The target was a DUF86 domain-containing protein from Chloroflexota, possibly a single domain of it: MPHNEQAQSYLWDMREAAREITGFMRGIKFHEFEKNKMLRSAVERQLLIIGEAAVHISPQYRNQRPEIAWINLIGFRNVLAHEYGETLLNRVWLAATVSVPELLAGLLKLLPDDEK

The starting design was a 67-residue minibinder: MTEAERLIKDAKFILGIFKRQVEKNKNPSPVLEALKSVFKQMKKAGISDAEVQEFKNEVVRIIRENQ

Modelled complex:
């Protein structure tokens, strides 16, 4: 199958996971995030889904879309595996509040309109 | 790596993100919350008030340079 068709399935997975994170984080302040391990675990799982999907998108496709921070998304699994405490808390917070909104905006430009 | 060394590394990393958000005219408030958290932990870890203040001074400088 063409690379673009395969990429669209993984891009779809990334967008849905980004939408989940956006929903989880709606109205959430830092102190609430700091105290809510269930929320953090849910966000972490969605970040893992994004990274795994990004790994499966071809390097050729990724190089054509530099507005998406592919290396950071793919590398976040390593952050989740090796970081702990306040370092991990801050990394997940920044991914959820800075990186994911930027990713979602980029994915909405790449994917077919799904509002129907 | 010691806890203090890790926290300094974290502060530098987050400050870089803060600078990019401000330079791109994006909302830096989520990044500031992470910075405040790291500064608090730096003090608990025994990092000097002067070294923490150097990071706080850089935050102010970035804001002033982008007004």
């Amino acid at each position: 199958m063409p690379h673009n068709e395969q990429a669209q399935s993984y891009l779809w997975d990334m967008r849905e996971a980004a939408r989940e994170i956006t929903g989880f984080m709606r109205g959430i302040k830092f102190h609430e995030f700091e105290k809510n391990k269930m929320l953090r675990s849910a966000v972490e799982r969605q970040l893992l889904i994004i990274g795994e999907a990004a790994v499966h998108i071809s390097p050729q496709y990724r190089n054509q879309r530099p507005e998406i921070a592919w290396i950071n998304l793919i590398g976040f699994r390593n952050v989740l595996a090796h970081e702990y405490g306040e370092t991990l808390l801050n990394r997940v917070w920044l991914a959820a509040t800075v990186s994911v909104p930027e990713l979602l905006a980029g994915l909405l430009k790449l994917l077919p309109d799904d509002e129907k | 790596m010691t806890e203090a060394e890790r926290l300094i590394k974290d502060a530098k990393f987050i400050l870089g993100i803060f600078k990019r958000q401000v330079e791109k005219n994006k909302n830096p408030s989520p990044v500031l919350e992470a910075l405040k958290s790291v500064f608090k932990q730096m003090k608990k870890a025994g990092i000097s008030d002067a070294e923490v203040q150097e990071f706080k001074n850089e935050v102010v400088r970035i804001i002033r340079e982008n007004q």

The site was largely helical. The binder's first helix lay along target Glu83, Tyr84, Thr87, Asn90, Arg91 and Leu94, its second covered Phe30, Glu86, Asn90, Trp93, Leu94 and Thr97, and Lys26 in the connecting loop paired with target Glu102. All structures and binding outcomes were computed, and none was measured. Each candidate was compared with the parent sequence, meaning the best design up to that point.

The Q21E+Q41M candidate showed essentially unchanged predicted binding. Binder Gln21 had only grazed target Val98 and Glu102, whereas glutamate packed against Val98 but brought like charge near Glu102, effects that may have cancelled. Met41 rested on target Glu86 as glutamine had. Neither change was retained.

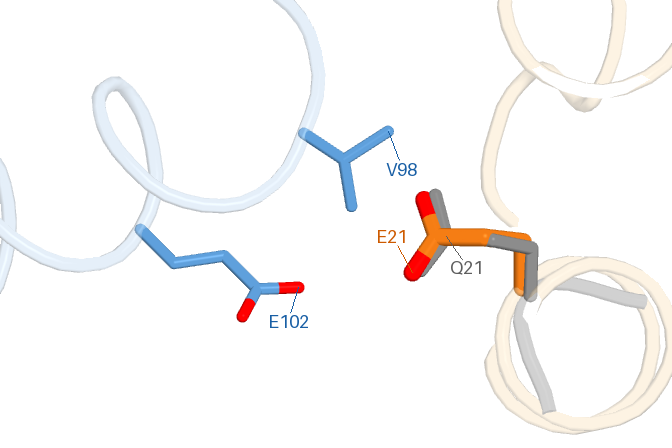
Q21E beside target Val98 and Glu102, with the old side chain gray, the new one orange and target residues blue. Dashes in these pictures mark polar contacts in a single prediction; some don't hold up in repeat predictions, and the text doesn't count them.

With F13Y+I17V, predicted binding was enhanced, and this candidate became the parent sequence. In the first helix, Tyr13 kept phenylalanine's contact with target Arg91 and added Leu94, while Val17 settled against Leu94, which isoleucine had scarcely reached. Binder Ala34 loosened from Asn90 and Leu94. Better coverage of the hydrophobic Leu94 was a plausible explanation, although neither change was tested alone.

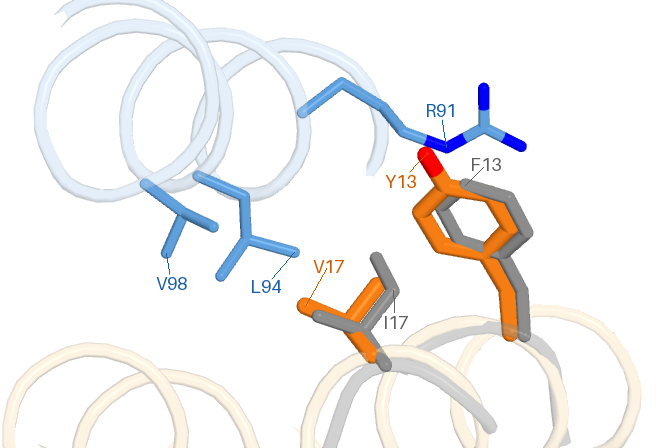
F13Y and I17V with target Arg91, Leu94 and Val98.

E3R was kept, as it was predicted to bind better. Glu3, near the binder's amino terminus, had lacked a stable partner, but arginine formed a salt bridge with target Glu86, against which binder Leu7 now also packed. Matching this acidic residue with a positive charge apparently outweighed the loss of the Lys26 bridge to Glu102.

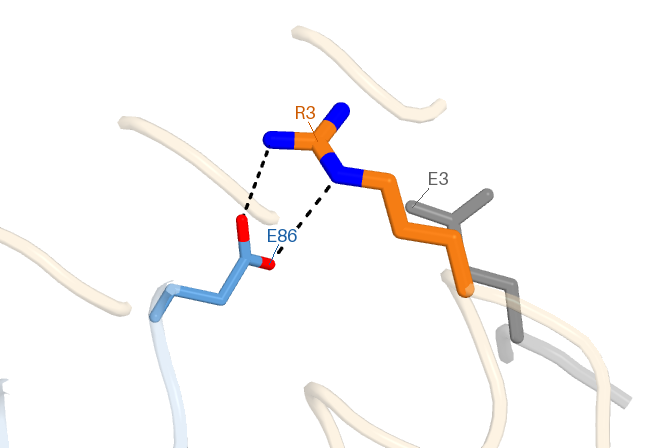
E3R with target Glu86.

The binder carrying R6H fell far short of the parent sequence in predicted binding. Arg6 had only brushed target Thr87, whereas histidine packed and hydrogen-bonded there; meanwhile, binder Tyr13 lost a hydrogen bond to Arg91. These contacts did not fully explain the decline, although removing a positive charge near the acidic Glu86 may have contributed.

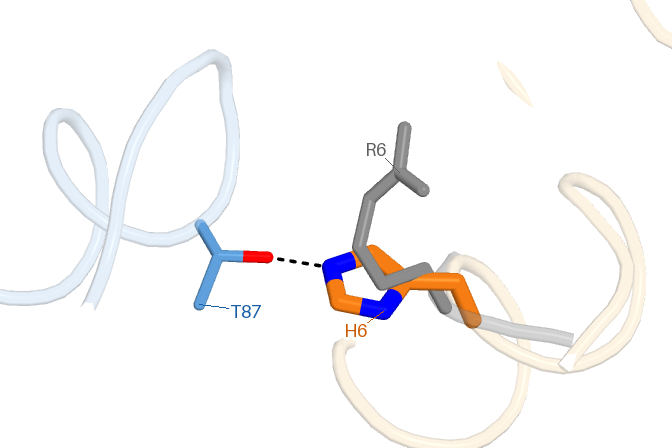
R6H with target Thr87.

A34R rendered the modelled binder much less adherent. Ala34, in the second helix, had sat loosely over target Phe30, Asn90, Trp93 and Leu94. Arginine reached Phe30 and Trp93, but binder Pro30 lost its backbone hydrogen bond to Trp93, and Leu7 and Tyr13 lost interactions with Glu86 and Arg91. Despite new bonds from Gln21 and Lys24 to target Glu102, a long, charged residue seemed poorly suited to this mostly hydrophobic patch.

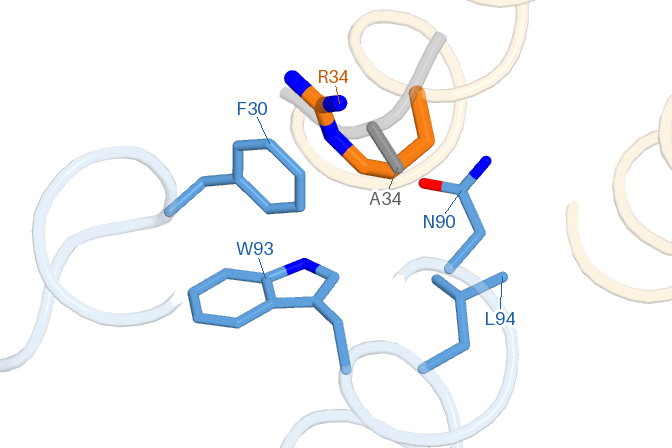
A34R with target Phe30, Asn90, Trp93 and Leu94.

Y13Q+I14S led to a large loss of predicted affinity. Tyr13 had packed against target Arg91 and Leu94 and hydrogen-bonded to Arg91, while Ile14 had covered Asn90 and Leu94. Their smaller, polar replacements made only glancing contact, and binder Asp10 lost its hydrogen bond to Thr87. The first helix had probably given up too much packing surface.

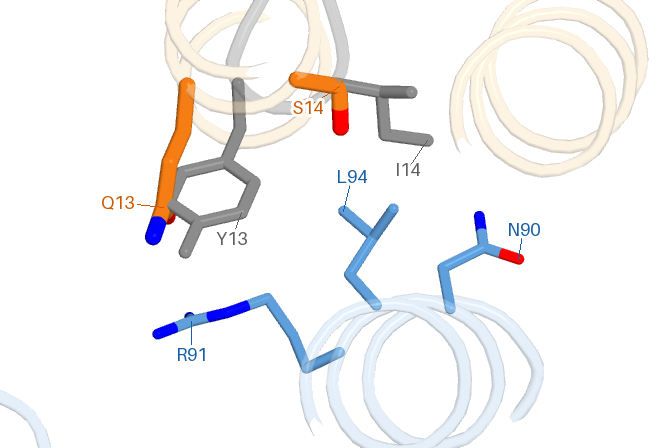
Y13Q and I14S with target Asn90, Arg91 and Leu94.

The K24R+A34L candidate showed improved predicted binding and became the parent sequence. Leu34 packed against target Phe30, Asn90, Trp93 and Leu94, where alanine had left room, although binder Ile14 withdrew from Leu94. Arg24 just reached target Glu102, whereas lysine had lacked a partner. The contacts suggested that filling the hydrophobic patch mattered more, but the changes were not separated.

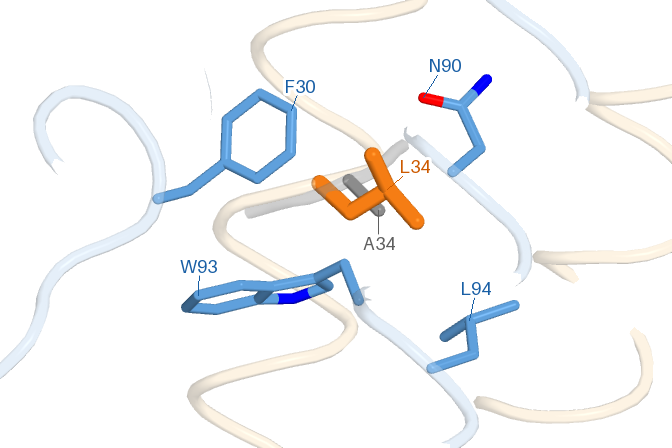
A34L with target Phe30, Asn90, Trp93 and Leu94.

With R24L+L34I, predicted binding was diminished. Leu24 gave up arginine's marginal contact with target Glu102, which paired with binder Lys26 instead. Ile34 touched the same residues as leucine, so the contacts offered little explanation; branching closer to the backbone may have fitted less well, or the lost charge may have mattered.

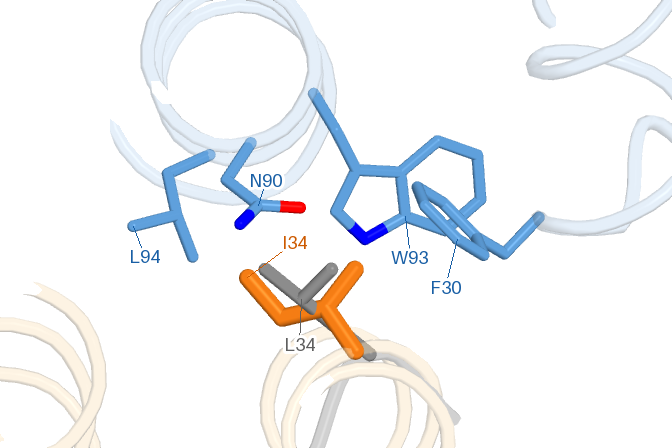
L34I with target Phe30, Asn90, Trp93 and Leu94.

N57D brought neither gain nor loss in predicted binding and was set aside. The position lay in the binder's third helix, where neither asparagine nor aspartate engaged the target.

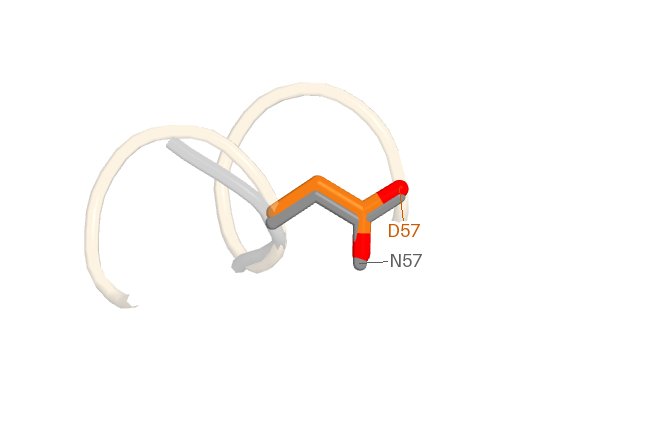
N57D, with no target residue close enough to be drawn.

The binder carrying S37A+R64K roughly matched the parent sequence in predicted binding. In the second helix, Ala37 rested on target Phe30 as serine had, suggesting that the hydroxyl was dispensable. Position 64, in the third helix, made no lasting target contact with either side chain.

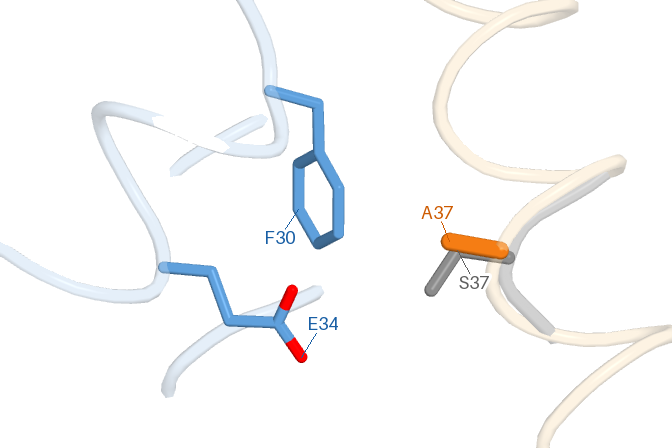
S37A with target Phe30 and Glu34.

S37N left the modelled binder about as adherent as before. Asparagine also packed against target Phe30, which apparently accepted several small neighbours, and serine was retained.

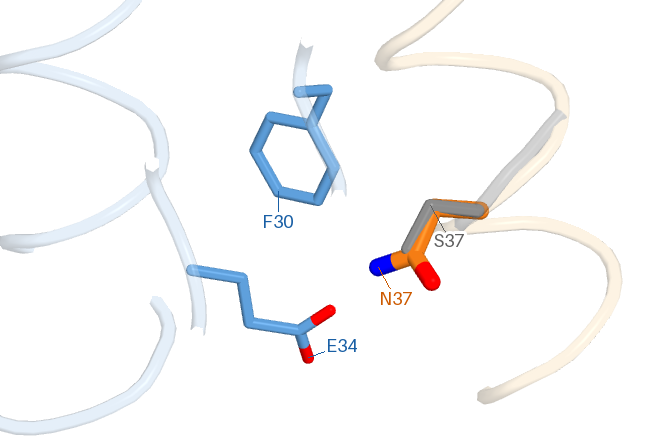
S37N with target Phe30 and Glu34.

Q21L+E33L produced a loss of predicted affinity. Leu21 packed against target Val98 as glutamine now did, but binder Val17 lost its contact there. Glu33, in the second helix, had packed against target Phe30 and hydrogen-bonded to its backbone. Leucine, whose side chain cannot form that bond, hardly reached Phe30, making this the likelier cause.

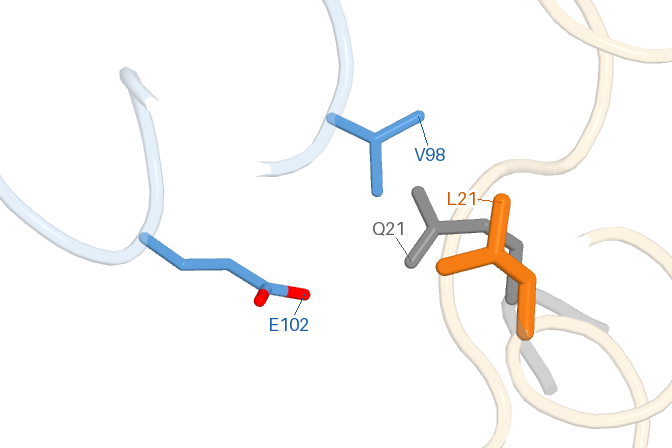
Q21L with target Val98 and Glu102.

The D10N+I14A candidate showed little change in predicted binding and was not adopted. Asn10 preserved aspartate's packing and hydrogen bond with target Thr87, so the charge seemed unnecessary. Ala14 gave up isoleucine's contact with Asn90 and only skimmed Leu94, at no evident net cost.

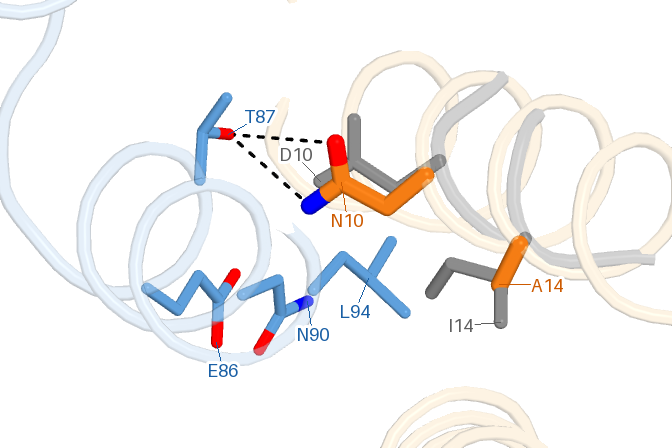
D10N and I14A with target Glu86, Thr87, Asn90 and Leu94.

With K40E+V52I, predicted binding was preserved, and the parent sequence stood. Neither the charge reversal in the second helix nor the larger side chain in the third involved a steady target contact.

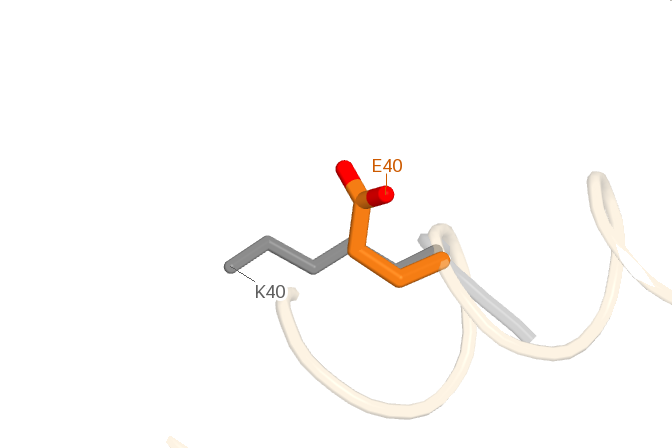
K40E, with no target residue close enough to be drawn.

Y13N+L34M was dropped, as it was predicted to bind far worse. Asn13 scarcely reached target Arg91 and Leu94, which tyrosine had covered, while Met34 retained leucine's partners. A new hydrogen bond from binder Ser37 to target Glu34 did not compensate. The missing ring was the more evident defect, although methionine may have contributed.

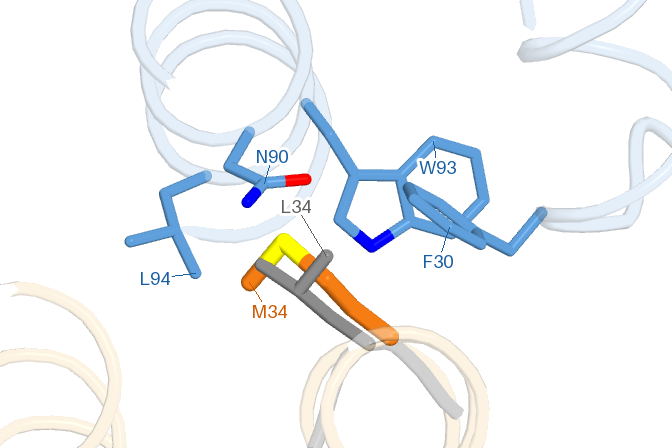
L34M with target Phe30, Asn90, Trp93 and Leu94.

The binder carrying R64E was on a par with the parent sequence in predicted binding. Neither residue engaged the target from the third helix, which probably explained why the charge reversal was tolerated.

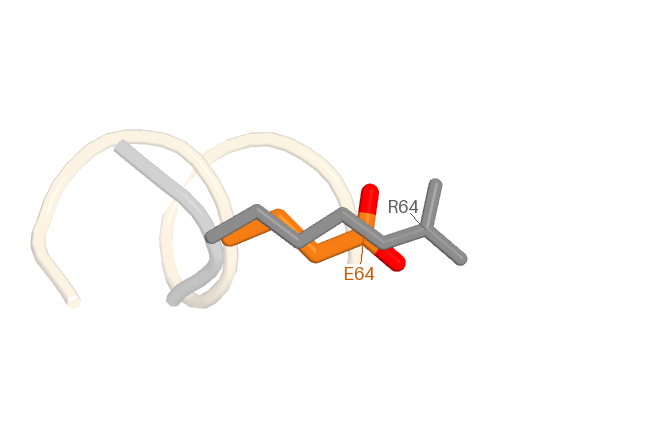
R64E, with no target residue close enough to be drawn.

R3K+Y13K made the modelled binder far less adherent. Although still positive, Lys3 did not sustain arginine's salt bridge with target Glu86. Lys13 replaced tyrosine's packing against Arg91 and Leu94 with a probably repulsive charge beside Arg91. Binder Asp10 also stopped packing against Thr87, and a new bridge from Glu33 to target Lys29 did not offset these losses.

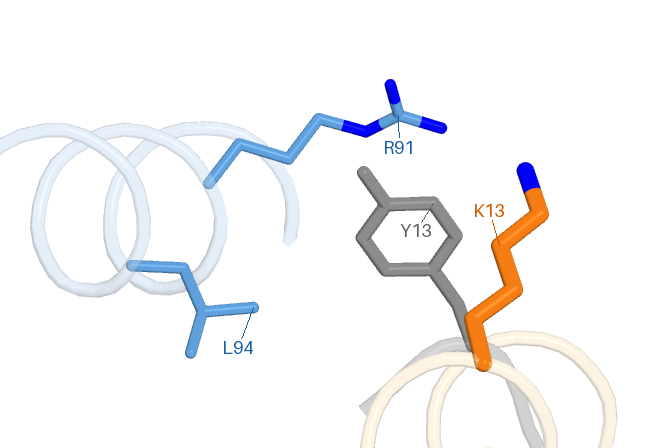
Y13K with target Arg91 and Leu94.

R3L+Y13H resulted in a large loss of predicted affinity. Leu3 could not pair with target Glu86, and His13, with a smaller and more polar ring than tyrosine, only grazed Arg91 and Leu94. Binder Asp10 again lost its packing against Thr87. Either change could have been responsible.

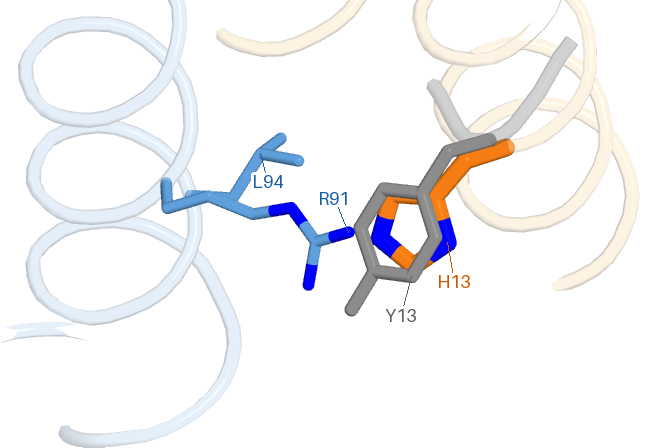
Y13H with target Arg91 and Leu94.

The R24E+L34F candidate showed greatly reduced predicted binding. Glu24 placed like charge near target Glu102, where arginine had been complementary. Phe34 kept leucine's partners, but binder Pro30 lost both its packing and its backbone hydrogen bond with Trp93, and Gln21 left Val98. The bulkier ring may have displaced the second helix, although the repulsion could also have contributed.

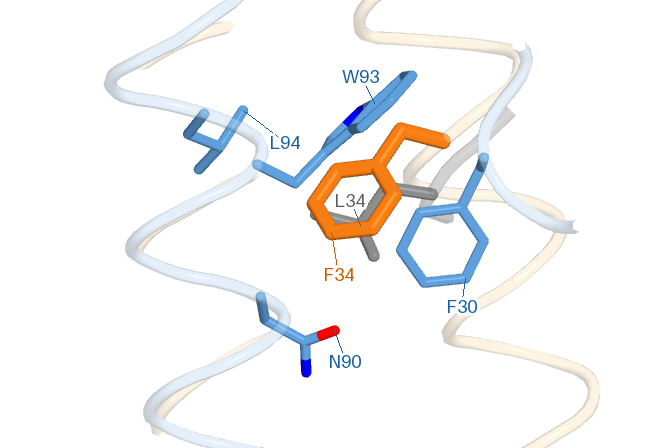
L34F with target Phe30, Asn90, Trp93 and Leu94.

The best design overall combined E3R+F13Y+I17V+K24R+A34L. It had a confidently modelled interface and was predicted to bind far better than the starting design: MTRAERLIKDAKYILGVFKRQVERNKNPSPVLELLKSVFKQMKKAGISDAEVQEFKNEVVRIIRENQ

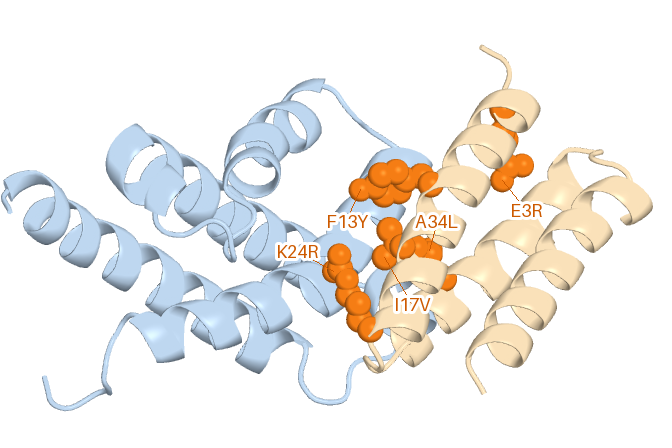
The final complex, with the target pale blue, the binder pale orange and side chains that differ from the start as orange spheres.

Taken together, the predictions favored close hydrophobic packing around target Phe30, Trp93 and Leu94, flanked by complementary polar residues. Leucine appeared best at binder position 34: arginine was strongly disfavored, and isoleucine, methionine and phenylalanine occurred only in poorer candidates, though alongside other changes. Position 13 appeared to need a large aromatic ring against Arg91 and Leu94, as in tyrosine, since every candidate with glutamine, asparagine, lysine or histidine there fared far worse, again in paired changes. Binder Val17, Pro30 and Val31 completed the packing over Leu94, Val98, Trp93 and Thr97.

Around this core, the predictions favored arginine at binder positions 3 and 6, both of which bridged to target Glu86 in the final model, a hydrogen-bonding side chain at 10 for Thr87, and glutamate at 33 for the Phe30 backbone. Positions 14 and 37 and the third-helix positions tested seemed more permissive. The features to avoid were histidine at 6, charge or excess bulk at 34, loss of the large ring at 13 and, more tentatively, like charge at 13 or 24 facing target Arg91 or Glu102.